# Side-chain swaps in a nanobody against antibiotic biosynthesis monooxygenase

The target is antibiotic biosynthesis monooxygenase from Paracoccaceae, possibly one domain of the protein.

Target sequence: MYKFIITIELEPGTRDQILARAPAAQAAARAEPGCLAYDFFTCTDDPDRLVFVEAWASKAAHEAHLEQEHTKAWIAFHEPKHRSFLFETINACA

Starting nanobody, numbered sequentially along the chain: QVQLVESGGGLVQAGDSLTLSCAASGRTFSIYSMGWFRQHPGKEREFVASIRVRNGVTYYADSVKGRFTISRDDVKNMVYLQMNSLKPEDTAVYYCAAKIARRGVNTWRYNTYWGQGTQVTVSS

The predicted pose of the binder on its target:
Amino acid sequence: MYKFIITIELEPGTRDQILARAPAAQAAARAEPGCLAYDFFTCTDDPDRLVFVEAWASKAAHEAHLEQEHTKAWIAFHEPKHRSFLFETINACA
Amino acid sequence: QVQLVESGGGLVQAGDSLTLSCAASGRTFSIYSMGWFRQHPGKEREFVASIRVRNGVTYYADSVKGRFTISRDDVKNMVYLQMNSLKPEDTAVYYCAAKIARRGVNTWRYNTYWGQGTQVTVSS
Repeated sequence: MYKFIITIELEPGTRDQILARAPAAQAAARAEPGCLAYDFFTCTDDPDRLVFVEAWASKAAHEAHLEQEHTKAWIAFHEPKHRSFLFETINACA
Repeated sequence: QVQLVESGGGLVQAGDSLTLSCAASGRTFSIYSMGWFRQHPGKEREFVASIRVRNGVTYYADSVKGRFTISRDDVKNMVYLQMNSLKPEDTAVYYCAAKIARRGVNTWRYNTYWGQGTQVTVSS
């Protein structure tokens, strides 16, 4: 399993544009082979912070997801709106 | 760690074209993407255009699509904004931005760095 969290600080005033398109992005990714979770979250007290949680059956499944045209379009849409971006993998403790 | 210097701003008439340039220096091998934002008087800074360094993918704000083109010279670490069919509502301070990436064992991040801005004024 390949699981990670992305924390994004947004440029002000861009949140609603992203949230309007987020359900379609989630639906498209969840239909892909090997997608186990693809969830977007807002922060209750910071309108400029978003958290993305993804889980994939394998790193290869996630790599295939990155090559999909809908994924490329989604990233091209939201990425310019980031002040900062932090990707962190989640590993189980033994 | 990255310095960005804009140039090419100025006063032009509606319908004219103008090219903005941005030179990046410092830790330029870490640049993930470069782009342009603008700030109208009394308003927040807004996105204009961006280009990802590794694959050349571009994105534009709806208000400039078809009129503005972003491009990059990889050798010179220069990014350009070609602005055609300029309108008075394009009047703003234009800022160059760069996203600088860092990788760790289990992490990947980027932060956005800004230039000082260059004024573009479009008179009717």

Every structure and outcome here comes from prediction, and no binding has been measured.

## The helical face and the strand

Trial 1 makes Y59R and N106K in the starting design, and is expected to reduce affinity greatly. Before the swaps, the binder's Tyr59 in CDR2 rests against target Ala76, Phe77 and Pro80, while Asn106 in CDR3 hydrogen-bonds to target Thr89. The variant cannot be placed reliably, so its contacts are unknown. Long, positively charged side chains may suit one or both sites poorly.

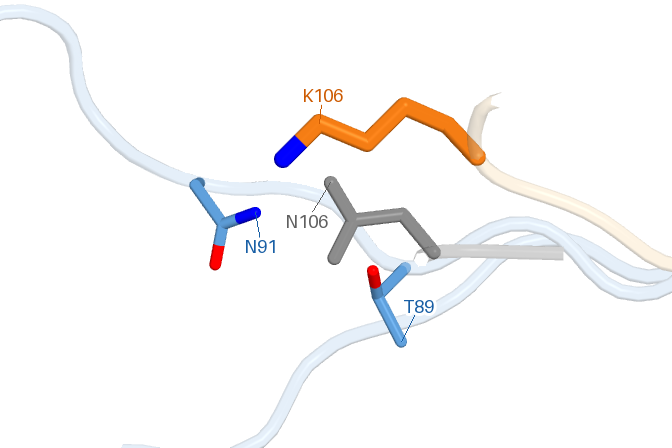
N106K near target Thr89 and Asn91, with the variant overlaid on the earlier pose (old side chain gray, new one orange, target residues blue). Throughout, dashed lines are the polar contacts of just the one model drawn; the text counts only contacts that most of the models share.

In trial 2, Y32V and V57Y bring a large expected reduction in affinity. The binder's Tyr32 in CDR1 both touches and hydrogen-bonds to target Glu79, whereas Val57 in CDR2 has no consistent partner. Valine cannot supply that side-chain bond, and a tyrosine at 57 needs much more room. With no trustworthy pose, neither explanation can be checked.

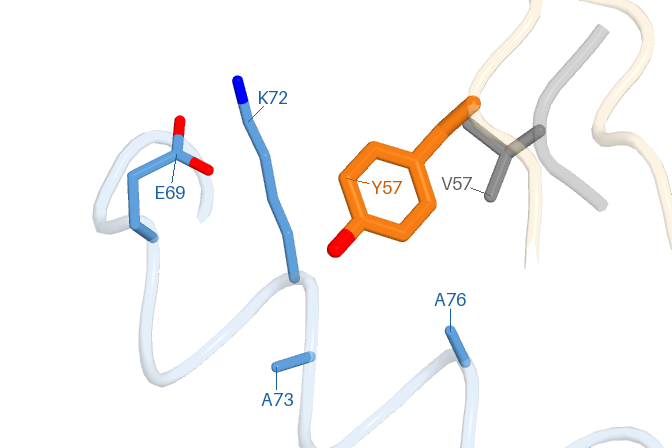
V57Y beside target Glu69, Lys72, Ala73 and Ala76.

Trial 3 pairs K99Q with W108I, both in CDR3, and is also expected to reduce affinity sharply. In the starting binder, Lys99 donates a hydrogen bond to the backbone of target His82. Trp108 covers target Phe85 and Phe87 and pairs its backbone with Phe87. The swaps remove a positive charge and a broad ring, and the resulting pose is too uncertain to show which matters. The starting design remains the best design so far.

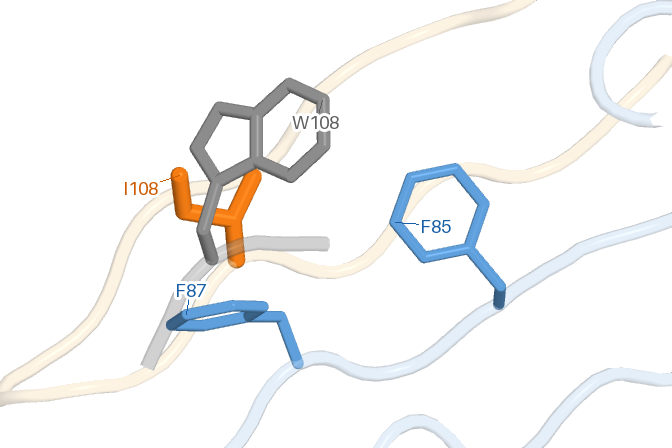
W108I next to target Phe85 and Phe87.

## CDR3 along Phe85 and Phe87

Trial 4 introduces W108E and Y110M, which together are expected to enhance affinity. The binder's Glu108 gives up the tryptophan's ring contacts but keeps the backbone bond to target Phe87. Met110 loses the tyrosine's contacts with target His82, yet still lies against Phe85 and pairs with its backbone.

Elsewhere, binder Tyr32, Phe47 and Tyr59 gain contacts with target Phe85, Ala76 and Ile75, respectively, while Asn106 loses a hydrogen bond to target Thr89. Slimmer side chains may let the nanobody settle differently while preserving the strand pairing. Both swaps are carried forward.

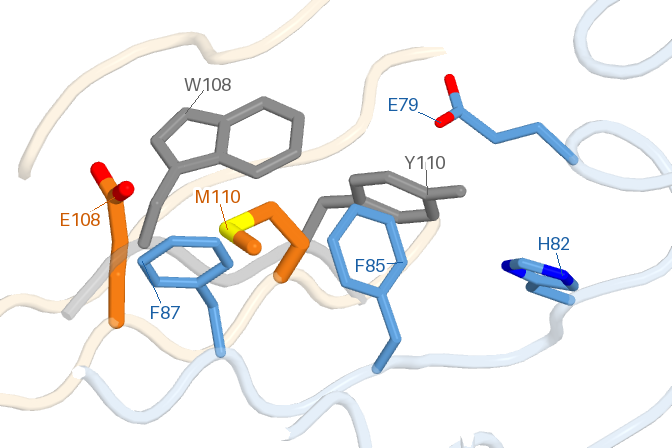
Y110M and W108E with target Glu79, His82, Phe85 and Phe87.

Trial 5 adds R109E and reverses the swap at 110 with M110Y. Affinity is expected to fall far below that of the best design so far. The binder's Arg109 lies against target Leu86, but glutamate only grazes Leu86 and Phe85. Tyr110 makes the same kinds of contact with target Phe85 as methionine. The shorter, acidic side chain at 109 may cover the leucine poorly, although the returning ring could also contribute.

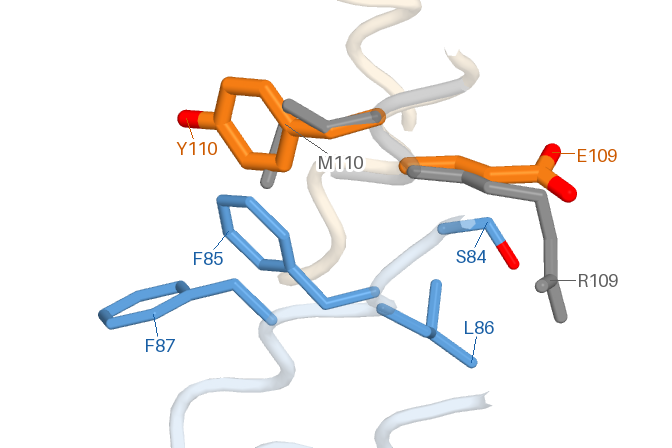
M110Y and R109E along target Ser84, Phe85, Leu86 and Phe87.

## The tyrosines of CDR1 and CDR2

With Y32G and Y59A, trial 6 is expected to leave affinity about the same. Glycine at binder position 32 gives up the hydrogen bond to target Glu79 and the contact with Phe85. Tyr59, which now spans target Lys72, Ile75 and Ala76, becomes an alanine that just brushes Ala76 and Pro80.

Other contacts shift too: binder Lys99 trades target Phe85 for Pro80, Glu44 reaches target Pro12, and Asn106 regains a bond to target Thr89. This rearrangement may offset the losses, suggesting that neither tyrosine is indispensable. The swaps are not kept.

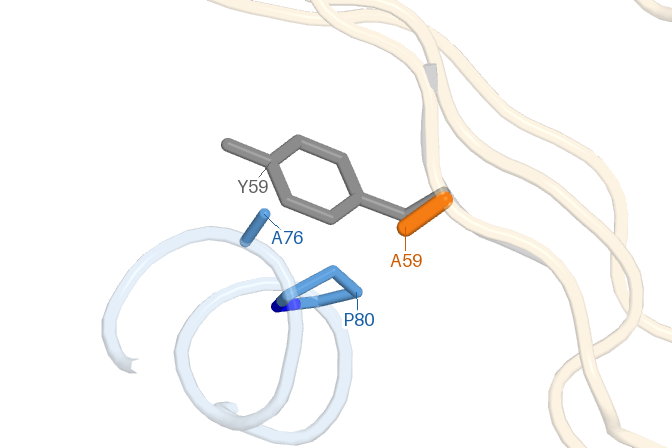
Y59A near target Ala76 and Pro80, with the old binder overlaid on the new pose.

Trial 7, Y59F with R109H, is expected to reduce affinity. Without the hydroxyl, the binder's Phe59 still meets target Ile75 and Ala76 but no longer Lys72. His109 retains the contact with target Leu86. Binder Lys99 also leaves target Phe85, while Met110 picks up target Ser84. These small shifts do not clearly identify a cause.

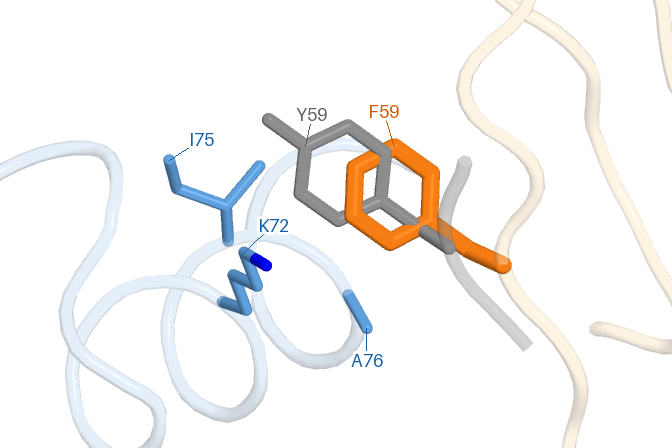
Y59F against target Lys72, Ile75 and Ala76.

For trial 8, the swaps are Y32F and M110L, and the expected reduction in affinity is large. The binder's Phe32 cannot hydrogen-bond to target Glu79 and also loses Phe85. Leu110 keeps methionine's contacts with target Phe85, but binder Lys99 and Thr112 both lose their bonds to the target's His82 backbone.

Since the Gly32 variant does without the Glu79 bond, that loss alone seems an insufficient explanation. A branched leucine or an unpartnered ring may instead disturb the fit near target His82. The trial 4 variant stays the best design so far.

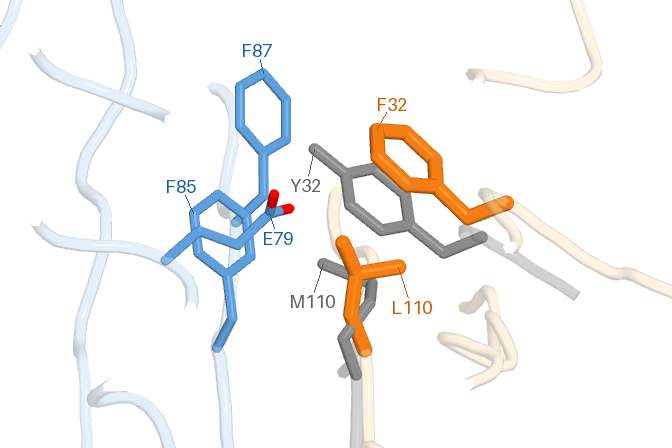
M110L and Y32F with target Glu79, Phe85 and Phe87.

## The interface edges and the His82 loop

Trial 9 combines V57I and N106G for an expected enhancement in affinity. The binder's Val57 only skims target Glu67 and Lys72, whereas isoleucine, one carbon larger, rests against both and reaches Leu66. Gly106 forfeits asparagine's hydrogen bond to target Asn91 but retains the backbone pairing with Thr89. Fuller nonpolar contact at 57 is a plausible benefit, though glycine's flexibility may help too. Both swaps are kept.

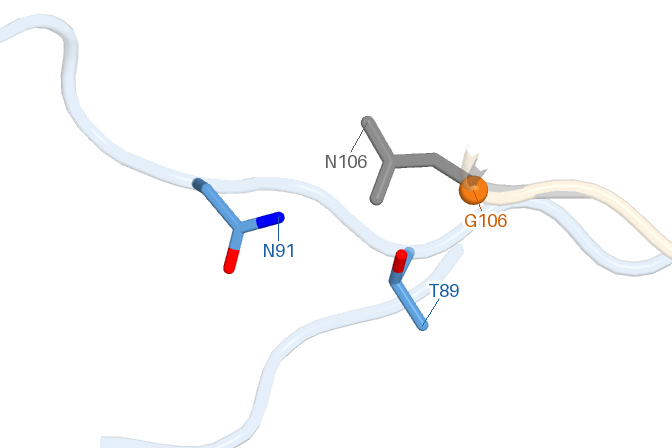
N106G beside target Thr89 and Asn91.

In trial 10, K99R and T112L are expected to enhance affinity further. The binder's Lys99 bonds to the target's His82 backbone and touches Phe85. Arginine keeps both interactions, adds a bond to the target's Glu79 backbone and leans against His82. Its flat guanidinium group can serve several carbonyls at once, which may suit the junction of helix and loop.

Meanwhile, binder Leu112 loses threonine's bonds to the target's Arg83 backbone and only lightly touches His82 and Arg83. Binder Tyr32 also loses its bond to target Glu79. The contacts point toward arginine, but the swaps are not tested separately. This variant becomes the best design so far.

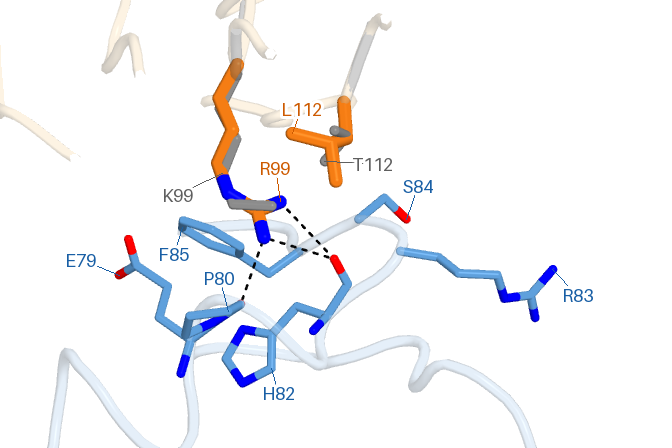
K99R and T112L around target Glu79, Pro80, His82, Arg83, Ser84 and Phe85.

## CDR2 on the helices, CDR3 on the strand

Trial 11 tests I57E with Y59F and is expected to reduce affinity substantially. Glutamate at binder position 57 hardly reaches target Leu66 and Lys72, and loses Glu67. Phe59 keeps all of tyrosine's partners this time. A salt bridge between binder Arg54 and target Glu63 disappears, and new bonds to target Arg83 and Ser84 apparently do not compensate. An acid may be poorly suited to a site beside the target's nonpolar Leu66 and acidic Glu67.

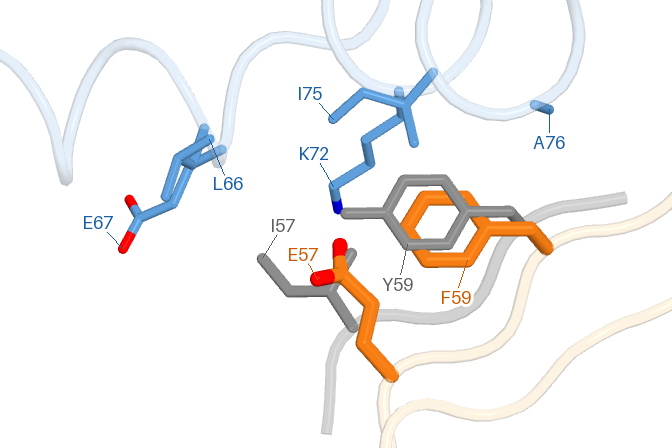
Y59F and I57E facing target Leu66, Glu67, Lys72, Ile75 and Ala76.

Y59T and L112T, in trial 12, are likewise expected to reduce affinity by a wide margin. The binder's Thr59 makes only faint contact with target Ala76, while Thr112 restores the bonds to the target's Arg83 backbone. Binder Tyr32, Arg54 and Ile57 lose target Phe85, Glu63 and Leu66, respectively. A looser hold on the helices may be responsible, but small size at 59 cannot be the whole reason, given the earlier alanine variant.

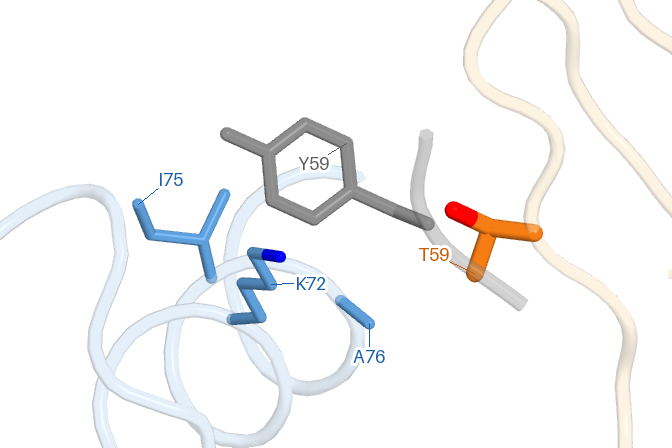
Y59T near target Lys72, Ile75 and Ala76.

Trial 13 makes R99K and E108F, with a steep reduction in affinity expected. The binder's Lys99 retains only the bond to the target's Glu79 backbone, losing arginine's hold on His82 and Phe85. Phe108 adds ring contacts with target Phe85 and Phe87, and binder Gly106 and Leu112 gain backbone bonds. Those gains seem unable to replace what arginine provides, although the new ring may carry its own cost.

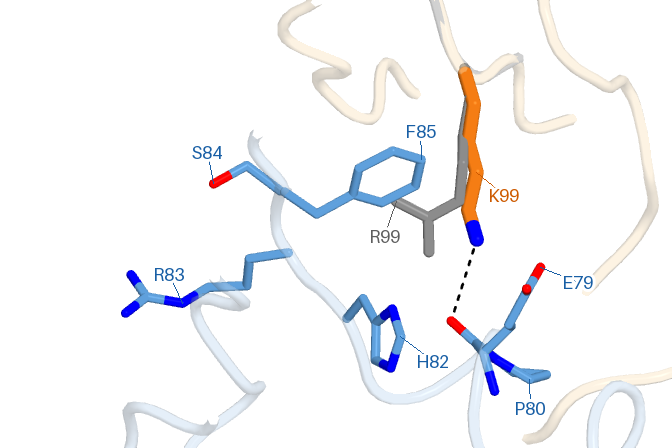
R99K among target Glu79, Pro80, His82, Arg83, Ser84 and Phe85.

Trial 14 brings together Y59R and R109Q, and is expected to reduce affinity markedly. Of tyrosine's partners, the binder's Arg59 keeps only target Ala76. Gln109 still touches target Leu86 and adds a bond to the Phe85 backbone. Other strand contacts grow, but binder Phe47, Arg54 and Ile57 lose target Ala76, Glu63 and Leu66, respectively. As in trials 11 and 12, gains along the strand appear not to repay losses on the helices.

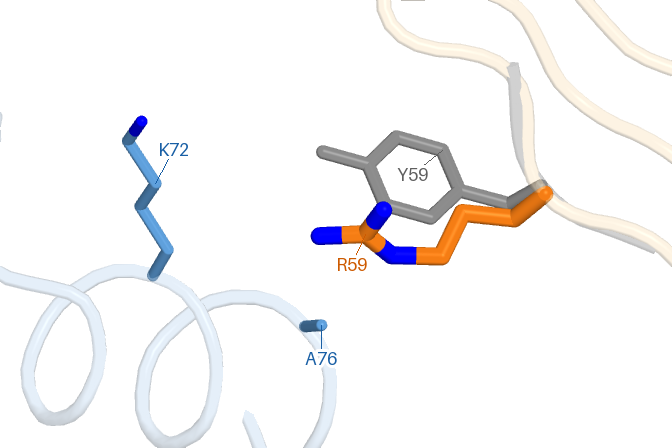
Y59R near target Lys72 and Ala76, with the old binder overlaid on the new pose.

In trial 15, R54Y and E108F leave expected affinity essentially unchanged. The binder's Tyr54 trades the salt bridge with target Glu63 for a glancing contact with Leu66. Phe108 keeps the backbone pairing and adds a side-chain contact with target Phe87. Either both swaps matter little or their effects cancel. Because Phe108 is tolerated here, R99K becomes the likelier cause of the drop in trial 13. Neither swap is kept.

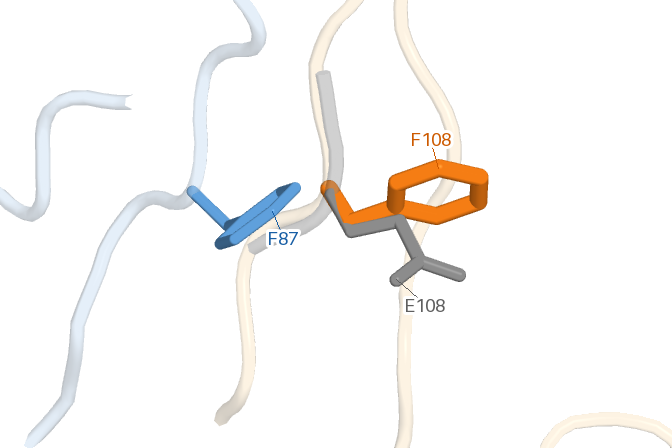
E108F beside target Phe87.

Trial 16 makes T58S and L112V, and little change in affinity is expected. The binder's Ser58 loses threonine's marginal contact with target Lys72. Val112 still skims target Arg83 but no longer His82. Both positions have little contact to lose, which probably explains the tolerance. The best design so far is unchanged.

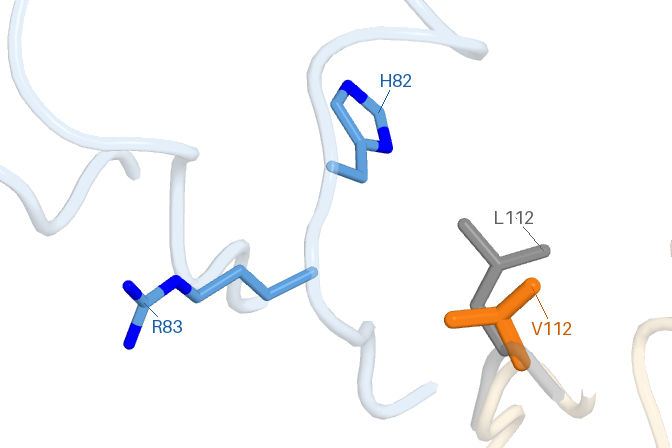
L112V near target His82 and Arg83.

## The whole interface

The best design overall is the trial 10 variant, carrying V57I, K99R, N106G, W108E, Y110M and T112L. Its interface is modelled with confidence, and it is expected to enhance affinity greatly over the starting nanobody.

Final sequence: QVQLVESGGGLVQAGDSLTLSCAASGRTFSIYSMGWFRQHPGKEREFVASIRVRNGITYYADSVKGRFTISRDDVKNMVYLQMNSLKPEDTAVYYCAARIARRGVGTERMNLYWGQGTQVTVSS

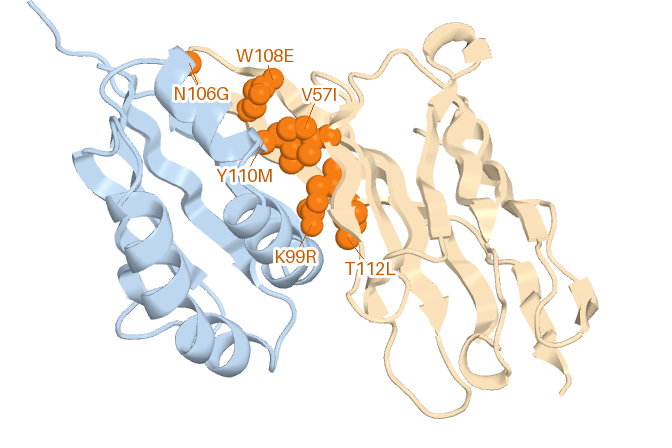
The final complex, with the target pale blue, the binder pale orange and the side chains that differ from the start as orange spheres.

Along the target's strand, the predictions favor backbone pairing from binder positions 110, 108 and 106 to target Phe85, Phe87 and Thr89. Flexible methionine suits 110 and glycine suffices at 106, while 108 needs no ring. Arg109 is favored over target Leu86, since every pair of swaps replacing it fares worse. At binder position 99, the predictions favor arginine, which reaches the backbones of target Glu79 and His82 and rests against Phe85.

On the helices, they favor a medium-sized nonpolar side chain, Ile57, against target Leu66, Glu67 and Lys72, with Tyr59 across Lys72, Ile75 and Ala76. The binder's framework Phe37 and Phe47 cover target Pro80, and Arg52 forms a salt bridge with target Glu79, though these positions are untested. Binder positions 54, 58 and 112 appear more forgiving.

The predictions argue against an acid at binder position 57 or 109, arginine at 59, and trading helix contacts for extra bonds to the strand. Even the conservative change from tyrosine to phenylalanine, at 32 or 59, appears only in variants expected to reduce affinity. Because every trial changes two residues, these preferences remain inferences from pairs.